# Designing a minibinder for carbon monoxide dehydrogenase subunit G

The target is carbon monoxide dehydrogenase subunit G, from Archaea.

Target sequence: MDFNGTFELNTSMDNIYRFVMDPEKLASCIPGLKKMEKISDTEFTVLVKVGIAFIKEDFNIKFTVLESEPPSHARLAGVGAGKSGTVDITADMHLTENDGKSTMLWTAQANVGGKIGSMGQRLITGQAEKIINQMFKGIKEALEPN

Starting binder: MLAFLLFAIYIAANIIRVRLLEARARTRAEAEGGGEELEEELRELDREIRDMERYYRRFERAVDEIFRRLRHH

This is the structural model for those sequences.
Amino acid sequence: MDFNGTFELNTSMDNIYRFVMDPEKLASCIPGLKKMEKISDTEFTVLVKVGIAFIKEDFNIKFTVLESEPPSHARLAGVGAGKSGTVDITADMHLTENDGKSTMLWTAQANVGGKIGSMGQRLITGQAEKIINQMFKGIKEALEPN
Amino acid sequence: MLAFLLFAIYIAANIIRVRLLEARARTRAEAEGGGEELEEELRELDREIRDMERYYRRFERAVDEIFRRLRHH
Repeated sequence: MDFNGTFELNTSMDNIYRFVMDPEKLASCIPGLKKMEKISDTEFTVLVKVGIAFIKEDFNIKFTVLESEPPSHARLAGVGAGKSGTVDITADMHLTENDGKSTMLWTAQANVGGKIGSMGQRLITGQAEKIINQMFKGIKEALEPN
Repeated sequence: MLAFLLFAIYIAANIIRVRLLEARARTRAEAEGGGEELEEELRELDREIRDMERYYRRFERAVDEIFRRLRHH
């Protein structure tokens, strides 16, 4: 699954970079988050219990900051694994600034592992697009005062 | 970083949900020949799918709340 976009924000590229790259103290607001550990300056692990009530599955995520060139470039990769399947994600972001406006060029690639039919893969792609749009709306609202 | 984690977890939740939906479709097809054992399995799958839908909606609300709190930070 491949995703990409270009976003313009009325704020500095440094402000965007700090916002998106900062280790988040609000990670505890994530439903089911059990543990987040820093392995090194570039490697983190996360244990999340996905689900509620009678269906809950442990999902282990390891992610790595592959490249970090503040305030203009970052690249992240991660692998998540649980009983139901795996996901491998790579994300890349480039920032430029002109006349007080910043432009973000981003890409994301996600590969889902496991026994999932073609219809299921299509549903996952559509849901991935939905959450991406929700997150960028949230980022824009957080960084652009109205 | 936080957005990356949210994306990964959301995909994980959808993997689980899709696996349950596919399992229900297979079990429903097999149950056409009758079978109390398969009907109980269908009820359990329905319950699990509903639980994943609730987690899913809770997760989406949490995403909005997280970014709302970051704006005031």

All structures and binding effects here are computed, not measured.

## Mutant 1: E60Q

The binder's E60 forms a salt bridge with target K130 and a backbone hydrogen bond to target Q134. The mutant is predicted to bind more weakly than the starting design, which remains the reference. Glutamine only grazes target I131 and Q134. It is similar in size but neutral, so the lost charge pairing probably matters.

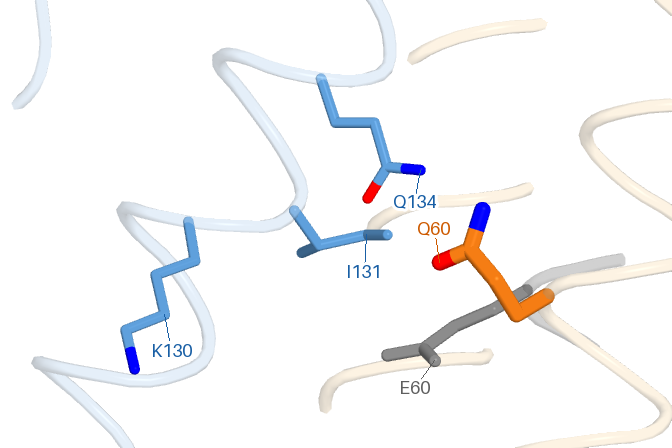
E60Q near target K130, I131 and Q134, with the old side chain gray, the new one orange and target residues blue. These views use one predicted model apiece and draw its polar contacts as dashes; the text goes by what most predictions agree on, which may be fewer bonds.

## Mutant 2: Y55T + R69I

Binder Y55 hydrogen-bonds to the backbone of target P31 and lies against P31, V50, G51 and I52, while binder R69 touches target L26. Predicted binding is much weaker, with no reliable placement on the target. Threonine may be too short to replace the ring, though R69I could also be responsible.

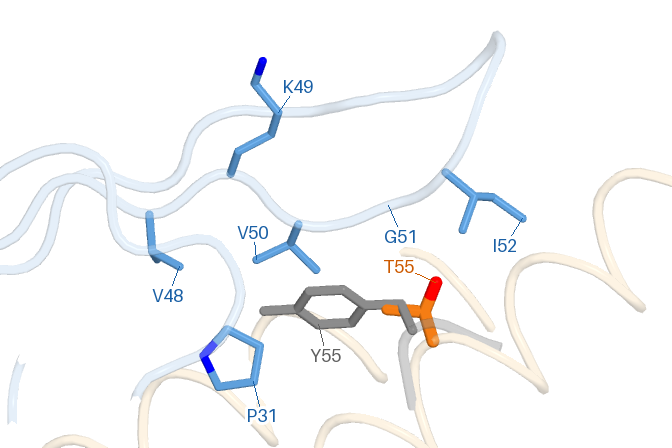
Y55T beside target P31 and V48 through I52.

## Mutant 3: R58Y

Binder R58 rests against target P31. With tyrosine here, the binder is predicted to bind far more weakly, and its position becomes uncertain. A rigid ring may fit worse than a flexible, charged chain, but that modest contact hardly explains so large a loss.

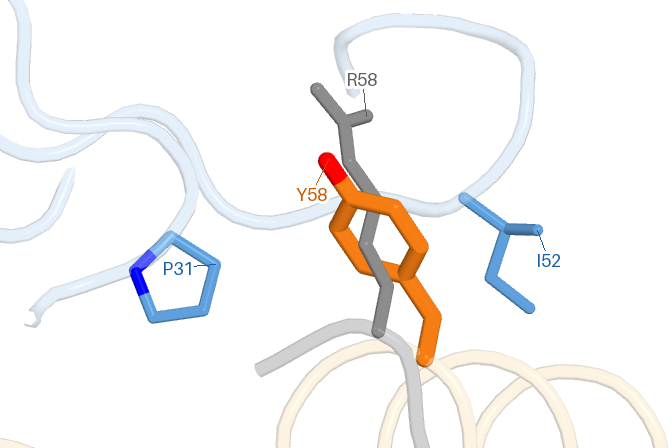
R58Y with target P31 and I52.

## Mutant 4: N14Y + Y56H + D64E

Binder N14 and Y56 both touch target Q127, Y56 with a hydrogen bond, and binder D64 hydrogen-bonds to target Q134. This mutant is predicted to bind much more weakly and has no dependable pose. Changing the reach of these polar side chains may spoil their fit to the glutamines, but their effects can't be separated.

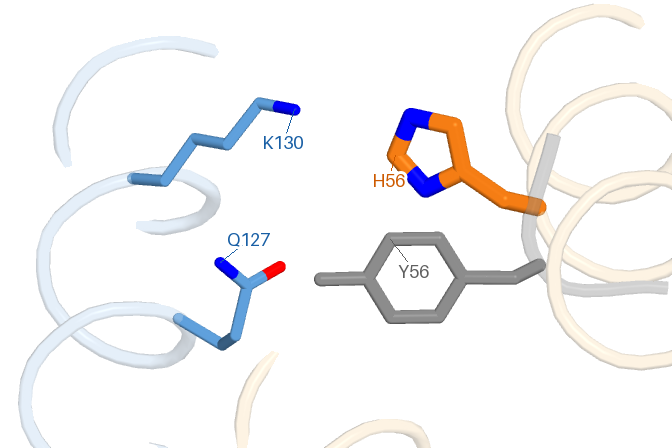
Y56H near target Q127 and K130, with the mutant laid onto the reference's pose.

## Mutant 5: L20F + E60G

Binder L20 brushes target I55, and binder E60 pairs with target K130. The pair is predicted to bind far more weakly, leaving the docking unresolved. Glycine cannot form the salt bridge and tends to destabilize helices, although the bulkier phenylalanine may share the blame.

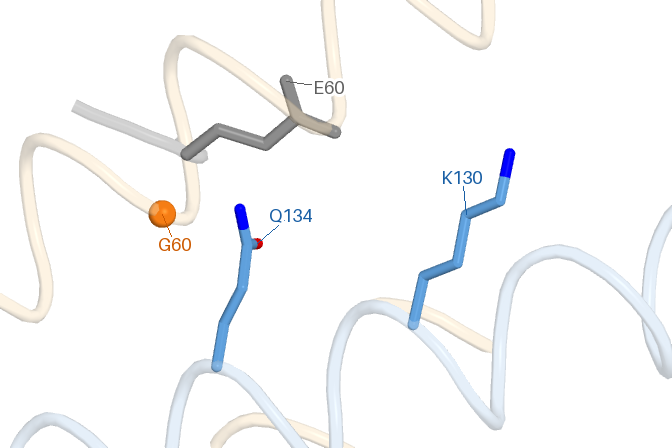
E60G with target K130 and Q134.

## Mutant 6: D64L

Here binder D64, the hydrogen-bond partner of target Q134, changes alone. Predicted binding weakens sharply, and no trustworthy complex emerges. Leucine's side chain cannot hydrogen-bond, which suggests this polar contact matters. The longer glutamate also featured in a large loss in mutant 4, so aspartate's length may count too.

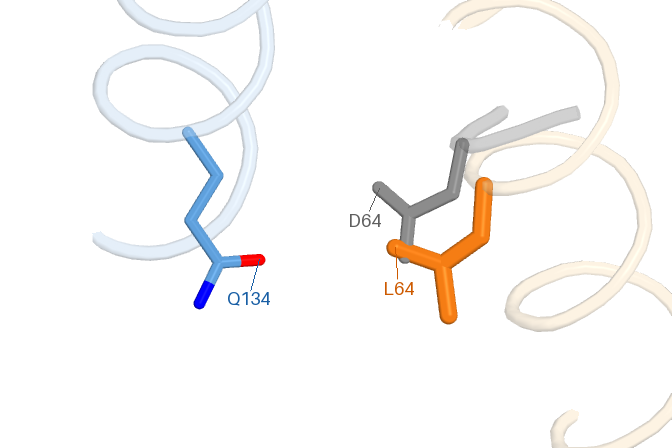
D64L beside target Q134.

## Mutant 7: R54V

Binder R54 makes only glancing contact with target I52. The mutant is predicted to bind about as tightly as the reference and is not kept. Valine sits more snugly against I52, but binder M52 loses touch with target G51, perhaps cancelling any gain.

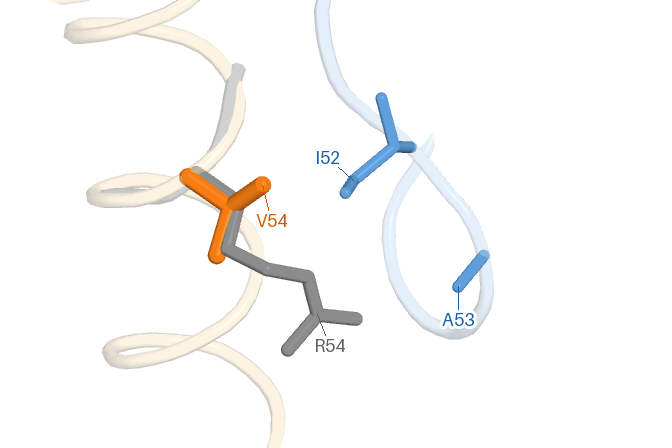
R54V near target I52 and A53.

## Mutant 8: A3M

Binder A3, in the first helix, scarcely reaches target M135. This mutant is predicted to bind more tightly and becomes the reference. Methionine extends to target V20, M135, F136 and I139, so its long, flexible side chain probably fills hydrophobic space that alanine leaves empty. Binder D51 also gains hydrogen bonds to the backbone of target I52 and A53.

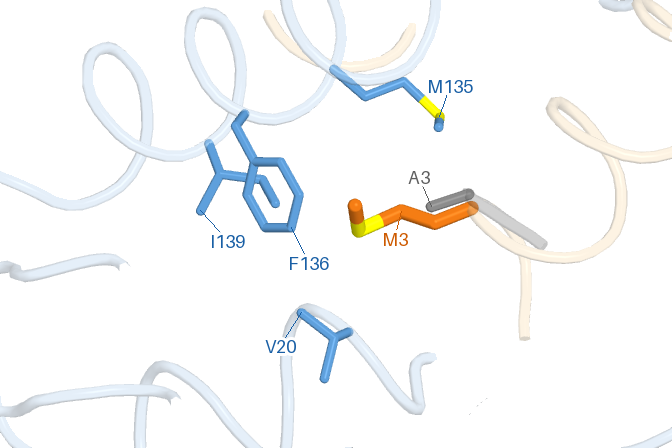
A3M among target V20, M135, F136 and I139.

## Mutant 9: F7A + Y10I

Binder F7 nestles among target F3, I89, A110, A128, I131 and I132. Binder Y10 lies along target Q127 and I131, hydrogen-bonding to Q127. The mutant is predicted to bind far more weakly. Alanine merely skims target M135, and isoleucine keeps only I131. An emptied hydrophobic pocket and a missing hydrogen bond could both contribute.

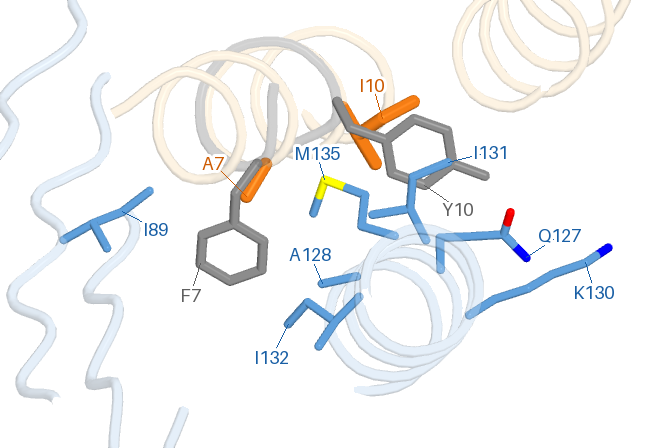
F7A + Y10I with target I89, Q127, A128, K130, I131, I132 and M135.

## Mutant 10: N14K + L20Y + Y55W

Binder N14 touches target Q127, binder L20 touches target I55, and binder Y55 spans target P31 and V50 through I52. Together, the mutations are predicted to weaken binding greatly. Lysine gains target I124 and a hydrogen bond to Q127, while binder Y10 loses its own bond to that glutamine. The new tyrosine keeps I55, but tryptophan loses P31. Competition for Q127 or a poorly fitting ring might be the cause.

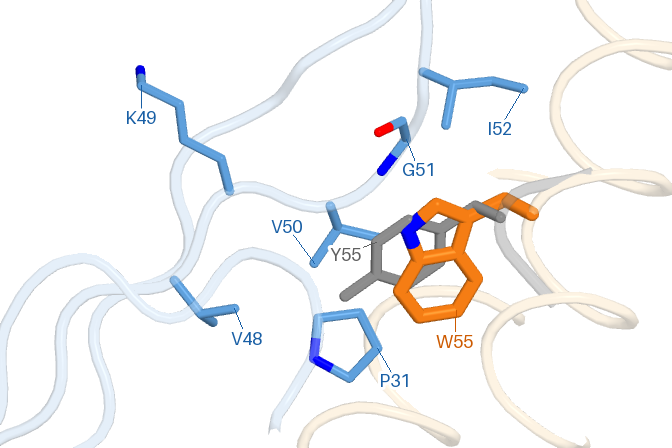
Y55W beside target P31 and V48 through I52.

## Mutant 11: R19K + E48M + L70D

Binder R19 hydrogen-bonds to the backbone of target S84 and touches target I116. Binder E48 meets target I55, and binder L70 leans on target F19 and L26. The mutant is predicted to bind much more weakly, without a credible pose. Placing aspartate's charge against a hydrophobic patch is a plausible cause, though it isn't tested alone.

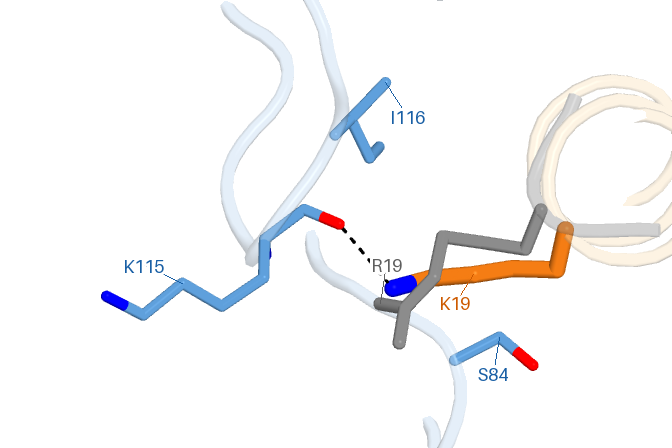
R19K near target S84, K115 and I116.

## Mutant 12: L5H + E48D

Binder L5 contacts target I30, M36 and V46, while binder E48 contacts target I55. The combination is predicted to bind more tightly, and both mutations enter the reference. Histidine keeps I30 and V46 and trades M36 for target I61 and F63; aspartate still touches I55. The flat ring may suit this pocket despite its polarity, but neither mutation can be credited alone.

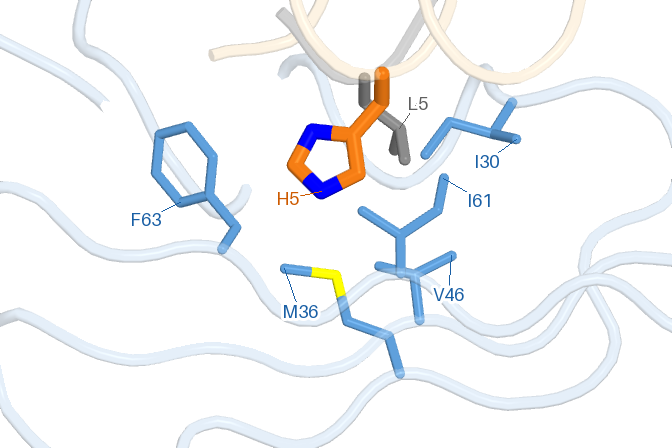
L5H among target I30, M36, V46, I61 and F63.

## Mutant 13: H5I + I15V

Binder H5 occupies that pocket, and binder I15 touches target S84, V112 and I116. This mutant is predicted to bind more weakly. Isoleucine at position 5 keeps target F63 and gains F44 but loses I30, V46 and I61, while the shorter valine loses S84. Either poorer fit could be responsible, and extra hydrophobicity at position 5 apparently doesn't compensate.

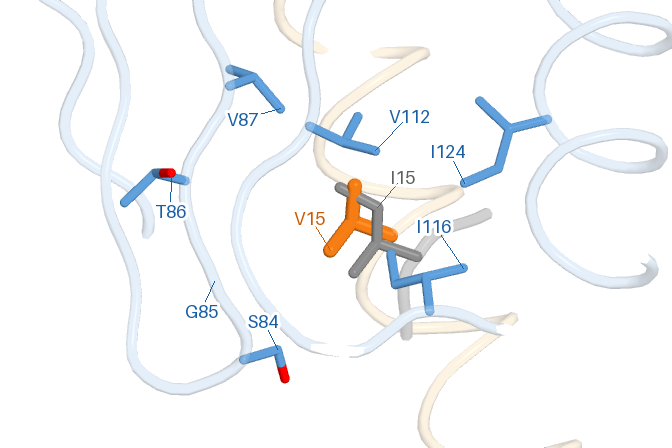
I15V with target S84 through V87, V112, I116 and I124.

## Mutant 14: E22M + D48K + Y56I

Binder E22 hydrogen-bonds to the backbone of target G117, binder D48 touches target I55, and binder Y56 now only grazes target Q127. The mutant is predicted to bind more tightly and takes over as the reference. Methionine lies against target K115 and I116, and nearby binder V18 gains target I116 and L123. The lysine and isoleucine keep their predecessors' contacts. Better nonpolar packing along this target loop is a plausible reason, though the mutations act together.

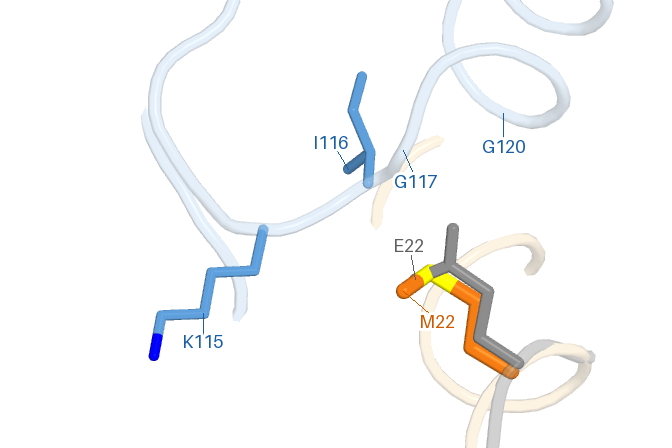
E22M beside target K115, I116, G117 and G120.

## Mutant 15: A12P

Binder A12 sits against target F59, midway along the first helix. With proline, the binder is predicted to bind far more weakly. Proline keeps F59 and adds target V87, but binder H5, F7 and I9 lose target V46, A110 and I61, respectively. Lacking a backbone NH, proline probably distorts the helix.

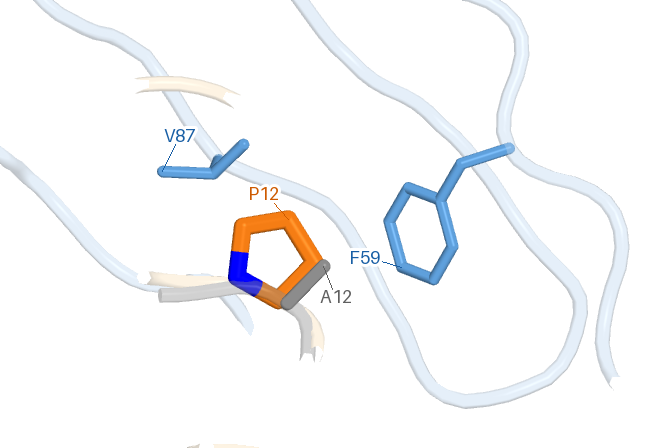
A12P with target F59 and V87.

## Mutant 16: K48V

Binder K48 lies against target I55. Predicted binding is essentially unchanged, so the reference stays. Valine also touches I55, while binder L20 regains that residue and binder D51 loses its hydrogen bond to the backbone of target F54. Charge at position 48 seems to matter little.

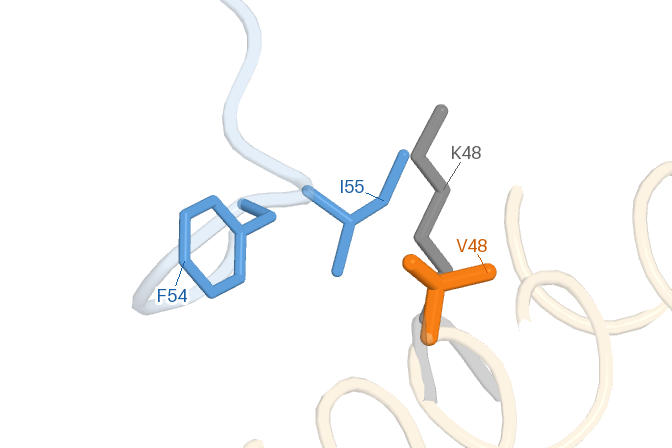
K48V near target F54 and I55.

## What the target wants

The best design is mutant 14, which differs from the start by A3M + L5H + E22M + E48K + Y56I. It is predicted to bind far more tightly than the starting binder, with a confidently modelled interface.

Final binder: MLMFHLFAIYIAANIIRVRLLMARARTRAEAEGGGEELEEELRELDRKIRDMERYIRRFERAVDEIFRRLRHH

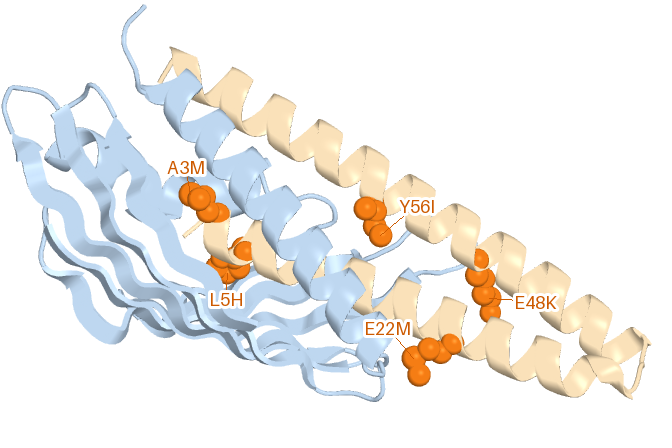
The final complex, with the target pale blue, the binder pale orange and side chains that differ from the start as orange spheres.

The predictions favor an unbroken first helix that fills the target's hydrophobic pockets. The clearest gain is binder M3, whose long nonpolar chain reaches target M135, F136 and I139. Binder F4 and F7 supply aromatic bulk on either side of target I89, and Y10 adds a hydrogen bond to target Q127. A compact ring at binder position 5 and methionine at 22 also appear favorable, although both arrive with other mutations.

On the second helix, the predictions favor an acid at binder position 60 for target K130 and aspartate at 64 for target Q134. Binder Y55 against the target's V50–I52 stretch, R58, and hydrophobic F67 and L70 near target F19 look worth keeping. Positions 48 and 54 tolerate valine.

Avoid proline within the first helix, tyrosine at 58, and loss of the acids at 60 and 64. Shrinking F7 or Y55 and putting a charge at 70 also look risky, though that evidence comes only from combined mutations.